Student: The target is a DUF3515 family protein from Propionibacteriaceae, possibly just one domain, and the binder is a 64-residue minibinder.

Target: MRPGVLATTMALLVAGFSGGCSAGPPTLAQPSPSGAVASQCASVMTALPQQVMGQGERVVTGNIATWGQARISLRCGVEQPAGLDRTSPCDELNGIGWFSEEPGTALDEAWRFTTIGRTGFIEVVVTEDLEPAGDALMDLSAAVAKMALVTPCA

Starting binder: QRRLSRRPAPSAAARFRLQAAQHRFENGDSLAELERLGERMIEEDPENAEGYRREMERLRAAQR

The two are predicted to dock like this:
Amino acid sequence: MRPGVLATTMALLVAGFSGGCSAGPPTLAQPSPSGAVASQCASVMTALPQQVMGQGERVVTGNIATWGQARISLRCGVEQPAGLDRTSPCDELNGIGWFSEEPGTALDEAWRFTTIGRTGFIEVVVTEDLEPAGDALMDLSAAVAKMALVTPCA
Amino acid sequence: QRRLSRRPAPSAAARFRLQAAQHRFENGDSLAELERLGERMIEEDPENAEGYRREMERLRAAQR
Repeated sequence: MRPGVLATTMALLVAGFSGGCSAGPPTLAQPSPSGAVASQCASVMTALPQQVMGQGERVVTGNIATWGQARISLRCGVEQPAGLDRTSPCDELNGIGWFSEEPGTALDEAWRFTTIGRTGFIEVVVTEDLEPAGDALMDLSAAVAKMALVTPCA
Repeated sequence: QRRLSRRPAPSAAARFRLQAAQHRFENGDSLAELERLGERMIEEDPENAEGYRREMERLRAAQR
């Protein structure tokens, strides 16, 4: 038996400040681009229109924007979507190529569109009840074009 | 009034692609490019082939 083992514990400074965890909406994770993609996302987010398909109350938080209480959303600097490969169709509107995922595939009741051939990926989500969904992409085209084109749609 | 077969509404994907084709036509894409787009849409989505052919015929006629 050892008498009197020194129970000296480390004096840890307990900083009582939890850094604010900014969680976006449950379905909208904040992208974390770096380098040129981050710089171009800043330009994209600054150029966003106040309305998309007549949906107002644009809300911008970091690299996320929503319109119409998130009936339309944009995320700048997302990762490549899992379904995108070299054989995927490229749907072009206003000179911007999109990988288009119809309702009932990636999302239940919404389109998911992701840019093709640009420095980084921009995701746009349009709920199924907003038709035609391409109007959202046309309204967003000028802002999305701030993400530089590298490879045009074929 | 002509007798037309009743057709089901196009799928969401078909409606989007028809919108994209019309937009490219309005922005002055060549007829050759629109014809290739139409053939690709038919190849990728044969269930909507008649709708794509009808739209391409309409766009071709509008070029005049």

Where is the site?

Tutor: It spans target strands around Leu93 and Trp111, a helix around Gly134, and nearby loops. Residues numbered 89 and above are the target's here; lower numbers are the binder's. All structures and binding effects we discuss are computed, not measured.

Student: Does His23Asn + Gly51Asp, in the binder's first and third helices, make it stickier?

Tutor: The start has no reliable placement, so its contacts are unknown. The variant is predicted to be far stickier and becomes the best design so far. Asn23 touches Leu93 and Met138 and hydrogen-bonds to Asn94, including its backbone. Asp51 makes no lasting target contact, so Asn23 is the likelier cause.

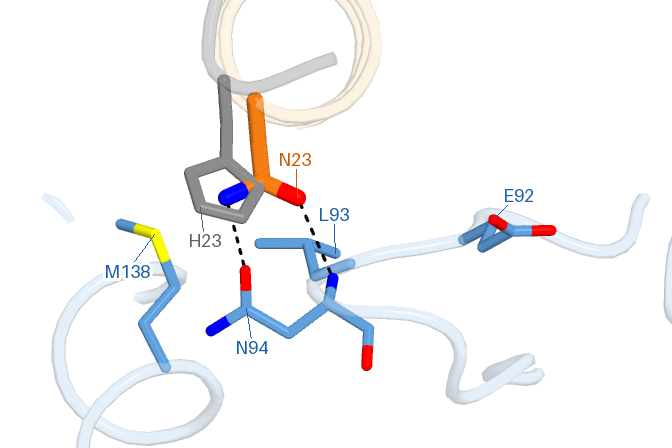
His23Asn near Leu93, Asn94 and Met138, with old side chains gray, new ones orange and target residues blue. Here and below, any dashes link polar atoms that lie close in one sampled model; the text counts only contacts that most of the models share.

Student: Does Gln19Asp + Asn27His make a better or worse binder?

Tutor: Both sit in the first helix. Gln19 touches Pro132 and hydrogen-bonds to Asp135 and the Gly134 backbone; Asn27 hydrogen-bonds to Asn94. The prediction is a far worse binder, with no dependable pose. Asp19 may repel Asp135.

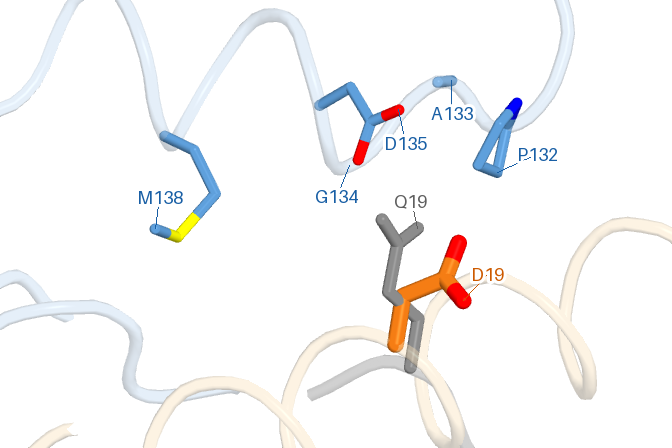
Gln19Asp near Pro132, Gly134 and Asp135.

Student: Assess whether Asn23Ser + Asn27Arg damages binding.

Tutor: Both asparagines hydrogen-bond to Asn94. Predicted binding suffers. Ser23 keeps only Met138, Arg27 touches Asn94 and forms a salt bridge with Glu92, and Arg17 loses Pro89. The salt bridge apparently cannot replace the hydrogen bonds.

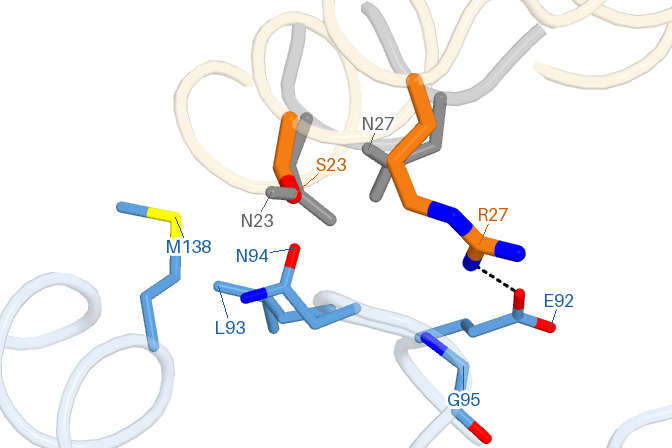
Asn23Ser + Asn27Arg near Glu92, Asn94 and Met138.

Student: Is the binder stickier with Gln19Leu + Asn23Met?

Tutor: The original amides bond to Gly134, Asp135 and Asn94. It is predicted to be far less sticky, without a settled position. Hydrophobic replacements cannot supply those hydrogen bonds, which may explain it.

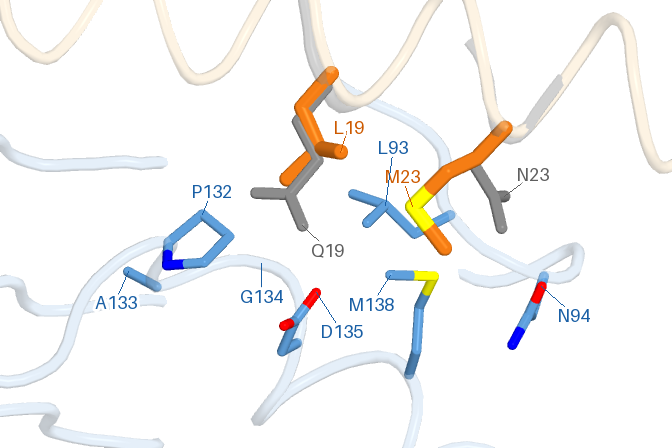
Gln19Leu + Asn23Met laid onto the earlier pose, near Asn94 and Asp135.

Student: Better or worse with Gln19Asn + Asn23Arg?

Tutor: These replace the same amides facing Asp135 and Asn94. Far worse, as modelled. Arg23 gains a salt bridge with Asp135 and touches Met138, but leaves Asn94. Asn19 reaches only Pro132, probably being too short. Ala12, Phe16 and Arg17 also lose contacts.

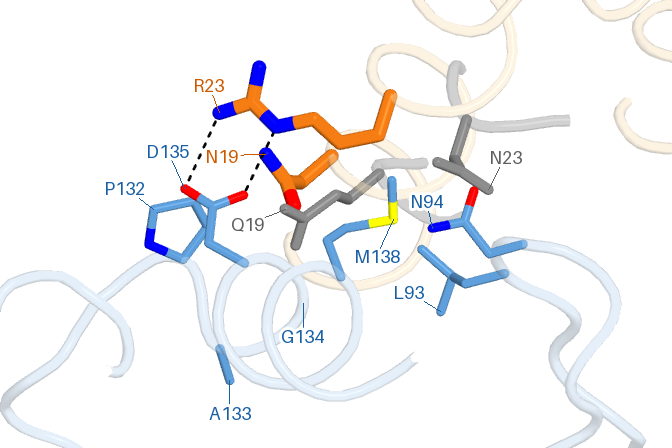
Gln19Asn + Asn23Arg near Asn94, Pro132 and Asp135.

Student: Does Phe16Tyr + Glu44Tyr harm binding?

Tutor: Phe16, in the first helix, nestles among Asp91, Leu93, Ser100, Trp111, Phe113, Gly134 and Leu137. Glu44, in the second, touches Pro89. Predicted binding suffers badly, and the placement becomes uncertain. Tyrosine's hydroxyl may fit that pocket poorly, or losing Glu44 may matter.

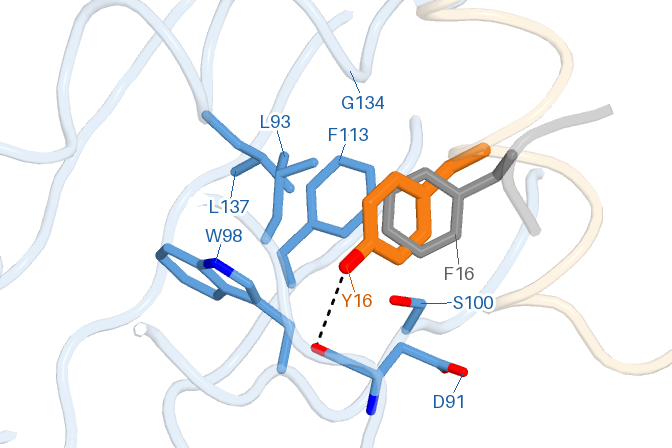
Phe16Tyr near Asp91, Leu93, Phe113 and Leu137.

Student: Does Gln19His + Asn48Asp add stickiness?

Tutor: Gln19 bonds to Gly134 and Asp135, while Asn48, in a loop, has no steady contact. Yes, it is predicted to be stickier, and both swaps carry forward. His19 keeps the Asp135 hydrogen bond and lies against Pro132, Gly134, Asp135 and Met138. Arg17 now touches Asp91, and Arg40 bonds to the Cys90 backbone. The ring's broader contact may help, though Asp48, still without a lasting contact, could contribute indirectly.

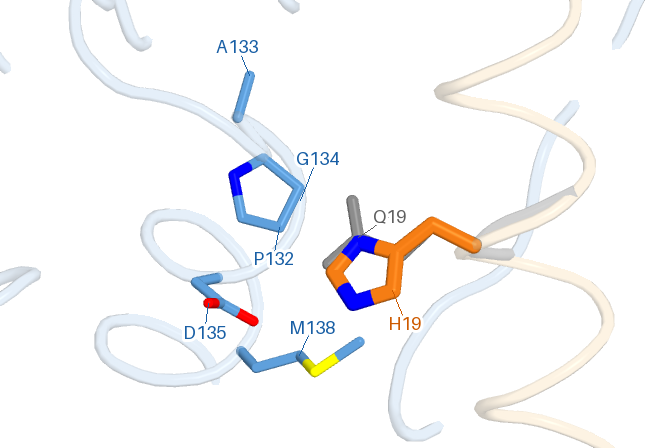
Gln19His near Pro132, Gly134, Asp135 and Met138.

Student: Is Leu18Ile + Glu44Leu better or worse?

Tutor: Leu18, in the first helix, has no regular target contact; Glu44 touches Pro89. The prediction is far worse, with no trustworthy arrangement. The contacts offer little explanation.

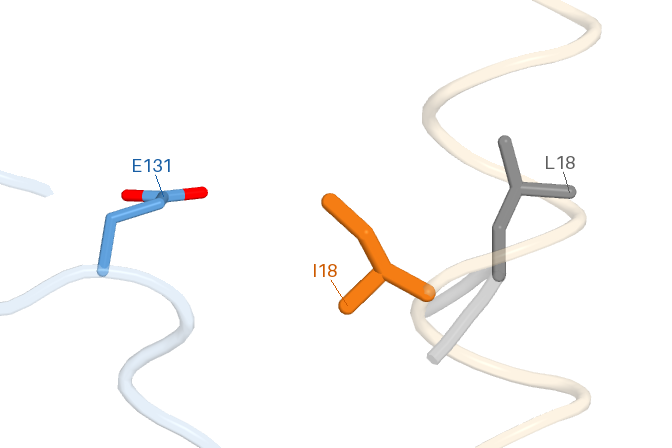
Leu18Ile laid onto the earlier pose, near Glu131.

Student: Assess whether Pro8Gly + Glu44Leu hurts binding.

Tutor: Pro8 is in a loop without steady target contact, and Glu44 meets Pro89. Computed binding drops sharply, leaving the pose unresolved. Glycine could loosen the loop, but Glu44Leu recurring casts suspicion on that swap.

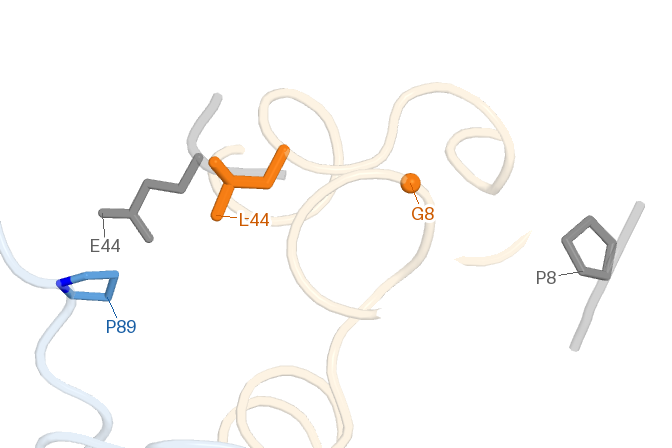
Pro8Gly + Glu44Leu laid onto the earlier pose, near Pro89.

Student: Does His19Gln + Ala21Leu make it stickier?

Tutor: His19 bonds to Asp135; Ala21, also in the first helix, makes no lasting contact. No, it is predicted to be far less sticky and cannot be placed reliably. Glutamine supported a pose earlier, so the bulkier Leu21 may be responsible.

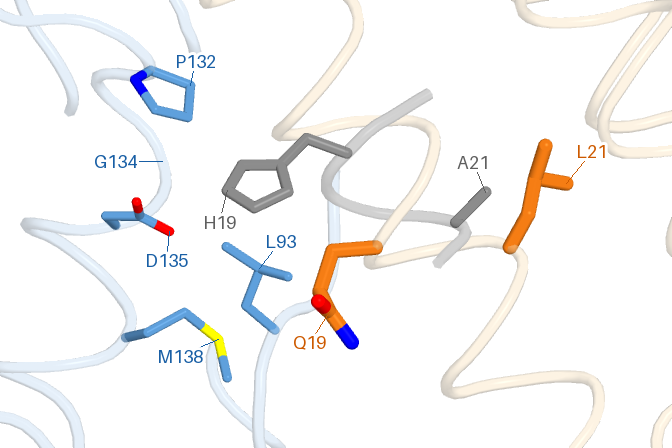
His19Gln + Ala21Leu near Leu93, Asp135 and Met138.

Student: Does Ala12Val + Arg15Asp give a better or worse binder?

Tutor: Early in the first helix, Ala12 rests against Trp111 and Arg15 forms a salt bridge with Glu131. The model gives a far worse binder with no clear placement. Aspartate would turn that attraction into repulsion, and valine may crowd Trp111.

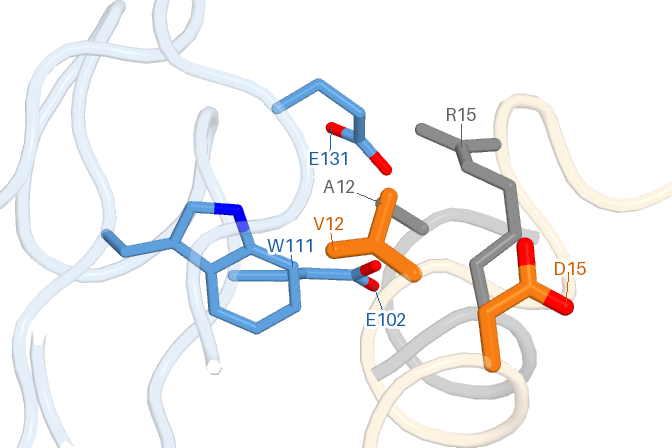
Ala12Val + Arg15Asp laid onto the earlier pose, near Trp111 and Glu131.

Student: Is binding damaged by Asn23His + Asn27Asp?

Tutor: Both current residues bond to Asn94. Predicted binding suffers greatly. His23 touches Leu93 and Met138 but bonds to Asp135 instead, and Asp27 only grazes Asn94 and Met138. Ala12 loses Trp111, and His19 loses Met138. Giving up the Asn94 bonds again looks costly.

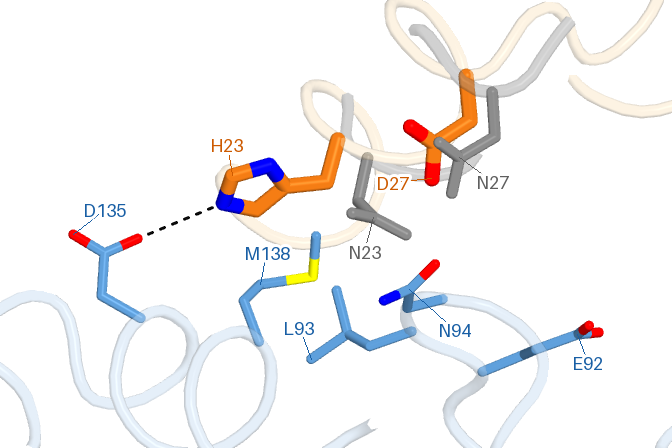
Asn23His + Asn27Asp near Leu93, Asn94 and Asp135.

Student: Would Ala13Gly + Arg17Glu be stickier?

Tutor: In the first helix, Ala13's backbone hydrogen-bonds to Glu102, and Arg17 forms a salt bridge with Asp91. It is expected to be far less sticky. The pose changes: Glu17 bonds to Trp111 and the Ala133 backbone, while Gly13 brushes the target helix. Repulsion from Asp91 may drive the move.

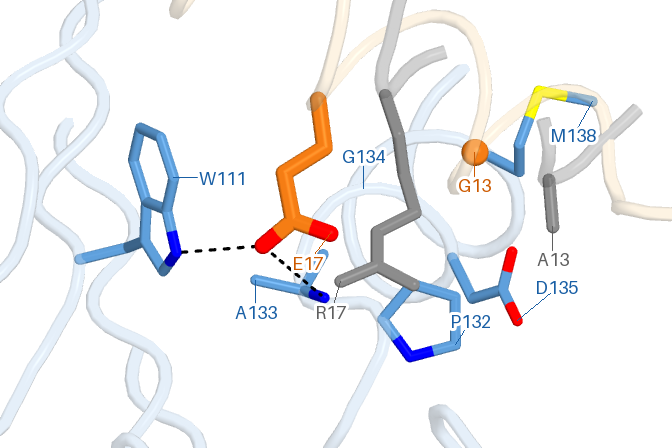
Ala13Gly + Arg17Glu near Trp111, Ala133 and Gly134, with the old binder laid onto the new pose.

Student: Better or worse with Arg17Met + Asn23Leu?

Tutor: Arg17 pairs with Asp91, and Asn23 with Asn94. Far worse in the prediction, with no convincing pose. Neither replacement can keep those polar links, the probable reason.

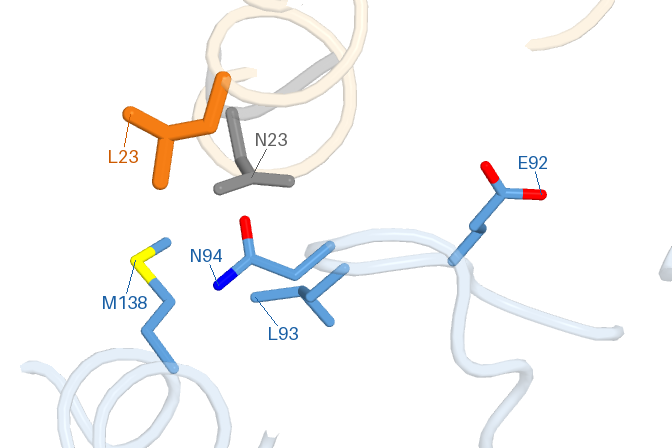
Asn23Leu laid onto the earlier pose, near Leu93 and Asn94.

Student: Assess whether Phe16Met + Glu44Thr damages binding.

Tutor: Phe16 occupies the pocket by Leu93 and Phe113, and Glu44 touches Pro89. Modelled binding suffers heavily, and the position is uncertain. Flexible methionine may fill the pocket less well than a ring, but Glu44 changes too.

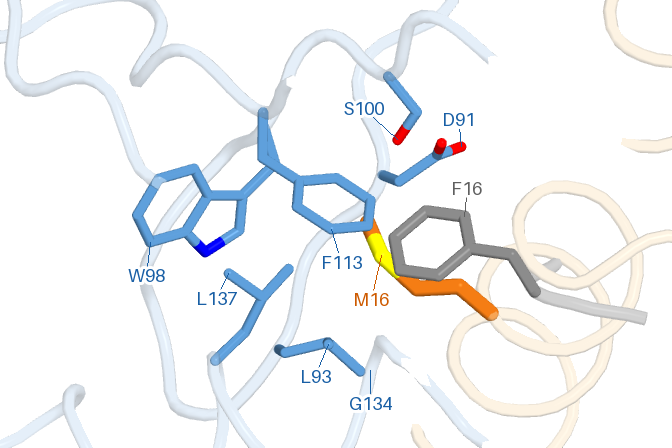
Phe16Met near Leu93, Phe113 and Leu137.

Student: Does Ala13Lys + Phe16Trp make it stickier?

Tutor: Ala13's backbone bonds to Glu102, and Phe16 sits in that pocket. Yes, it is predicted to be stickier, and becomes the best design so far. Trp16 keeps the pocket contacts, adds Trp98, and hydrogen-bonds to Asp91 and Ser100. Lys13 lies against Glu102 without the backbone bond. His19 loses Met138 and its Asp135 hydrogen bond, and Ala20 loses Leu93. A larger ring with a hydrogen-bond donor plausibly outweighs those losses, though lysine may share the credit.

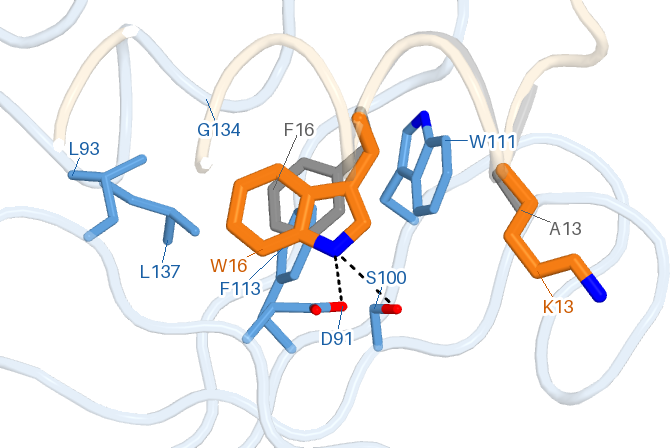
Ala13Lys + Phe16Trp near Asp91, Ser100, Trp111 and Phe113.

Student: Is His19Asp + Asn23Phe better or worse?

Tutor: His19 touches Pro132, Gly134 and Asp135; Asn23 touches Leu93 and bonds to Asn94. It is computed to be far worse, with no reliable placement. Asp19 probably repels Asp135, and phenylalanine cannot reproduce the Asn94 bonds.

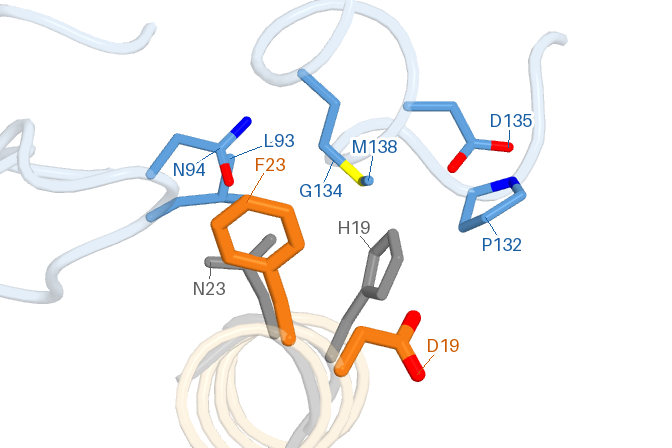
His19Asp + Asn23Phe laid onto the earlier pose, near Asn94 and Asp135.

Student: Does Lys13Glu + Ala20Leu damage binding?

Tutor: Lys13 meets Glu102, and Ala20, in the same helix, skims Asp91 and Glu92. Predicted binding suffers severely, with no settled pose. Glu13 may repel Glu102, and leucine may lack room.

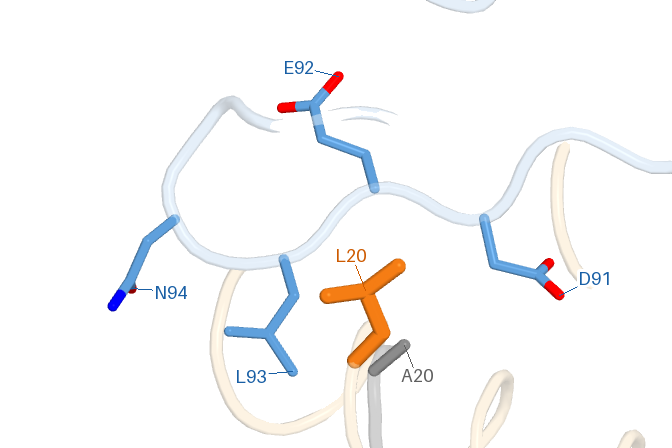
Ala20Leu laid onto the earlier pose, near Asp91, Glu92 and Leu93.

Student: Which design is best overall?

Tutor: The one carrying Ala13Lys + Phe16Trp + Gln19His + His23Asn + Asn48Asp + Gly51Asp. Its predicted binding is far better than the start's, with a confidently modelled interface.

Final binder: QRRLSRRPAPSAKARWRLHAAQNRFENGDSLAELERLGERMIEEDPEDAEDYRREMERLRAAQR

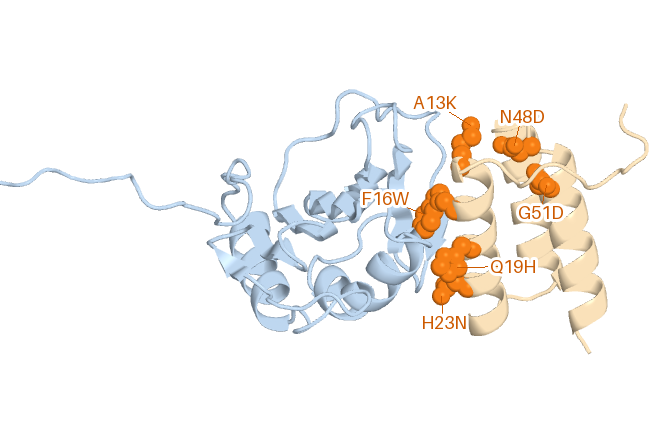
The final complex, with the target pale blue, the binder pale orange and side chains differing from the start as orange spheres.

Student: What does this target want from a binder?

Tutor: The predictions favor an interface carried by the first helix, though paired swaps leave individual roles inferred. They favor tryptophan at 16, filling the pocket and bonding to Asp91 and Ser100; histidine at 19 against the target helix; and asparagines at 23 and 27 for Asn94. Positive side chains suit the acidic surroundings: Lys13 by Glu102, Arg15 by Glu131 and Arg17 by Asp91. Keep 12, 20 and 21 small, and retain Glu44 by Pro89, since every variant replacing it fares far worse. Avoid acidic residues at 13, 15, 17 and 19, and avoid trading the Asn94 hydrogen bonds for hydrophobic bulk or a salt bridge elsewhere.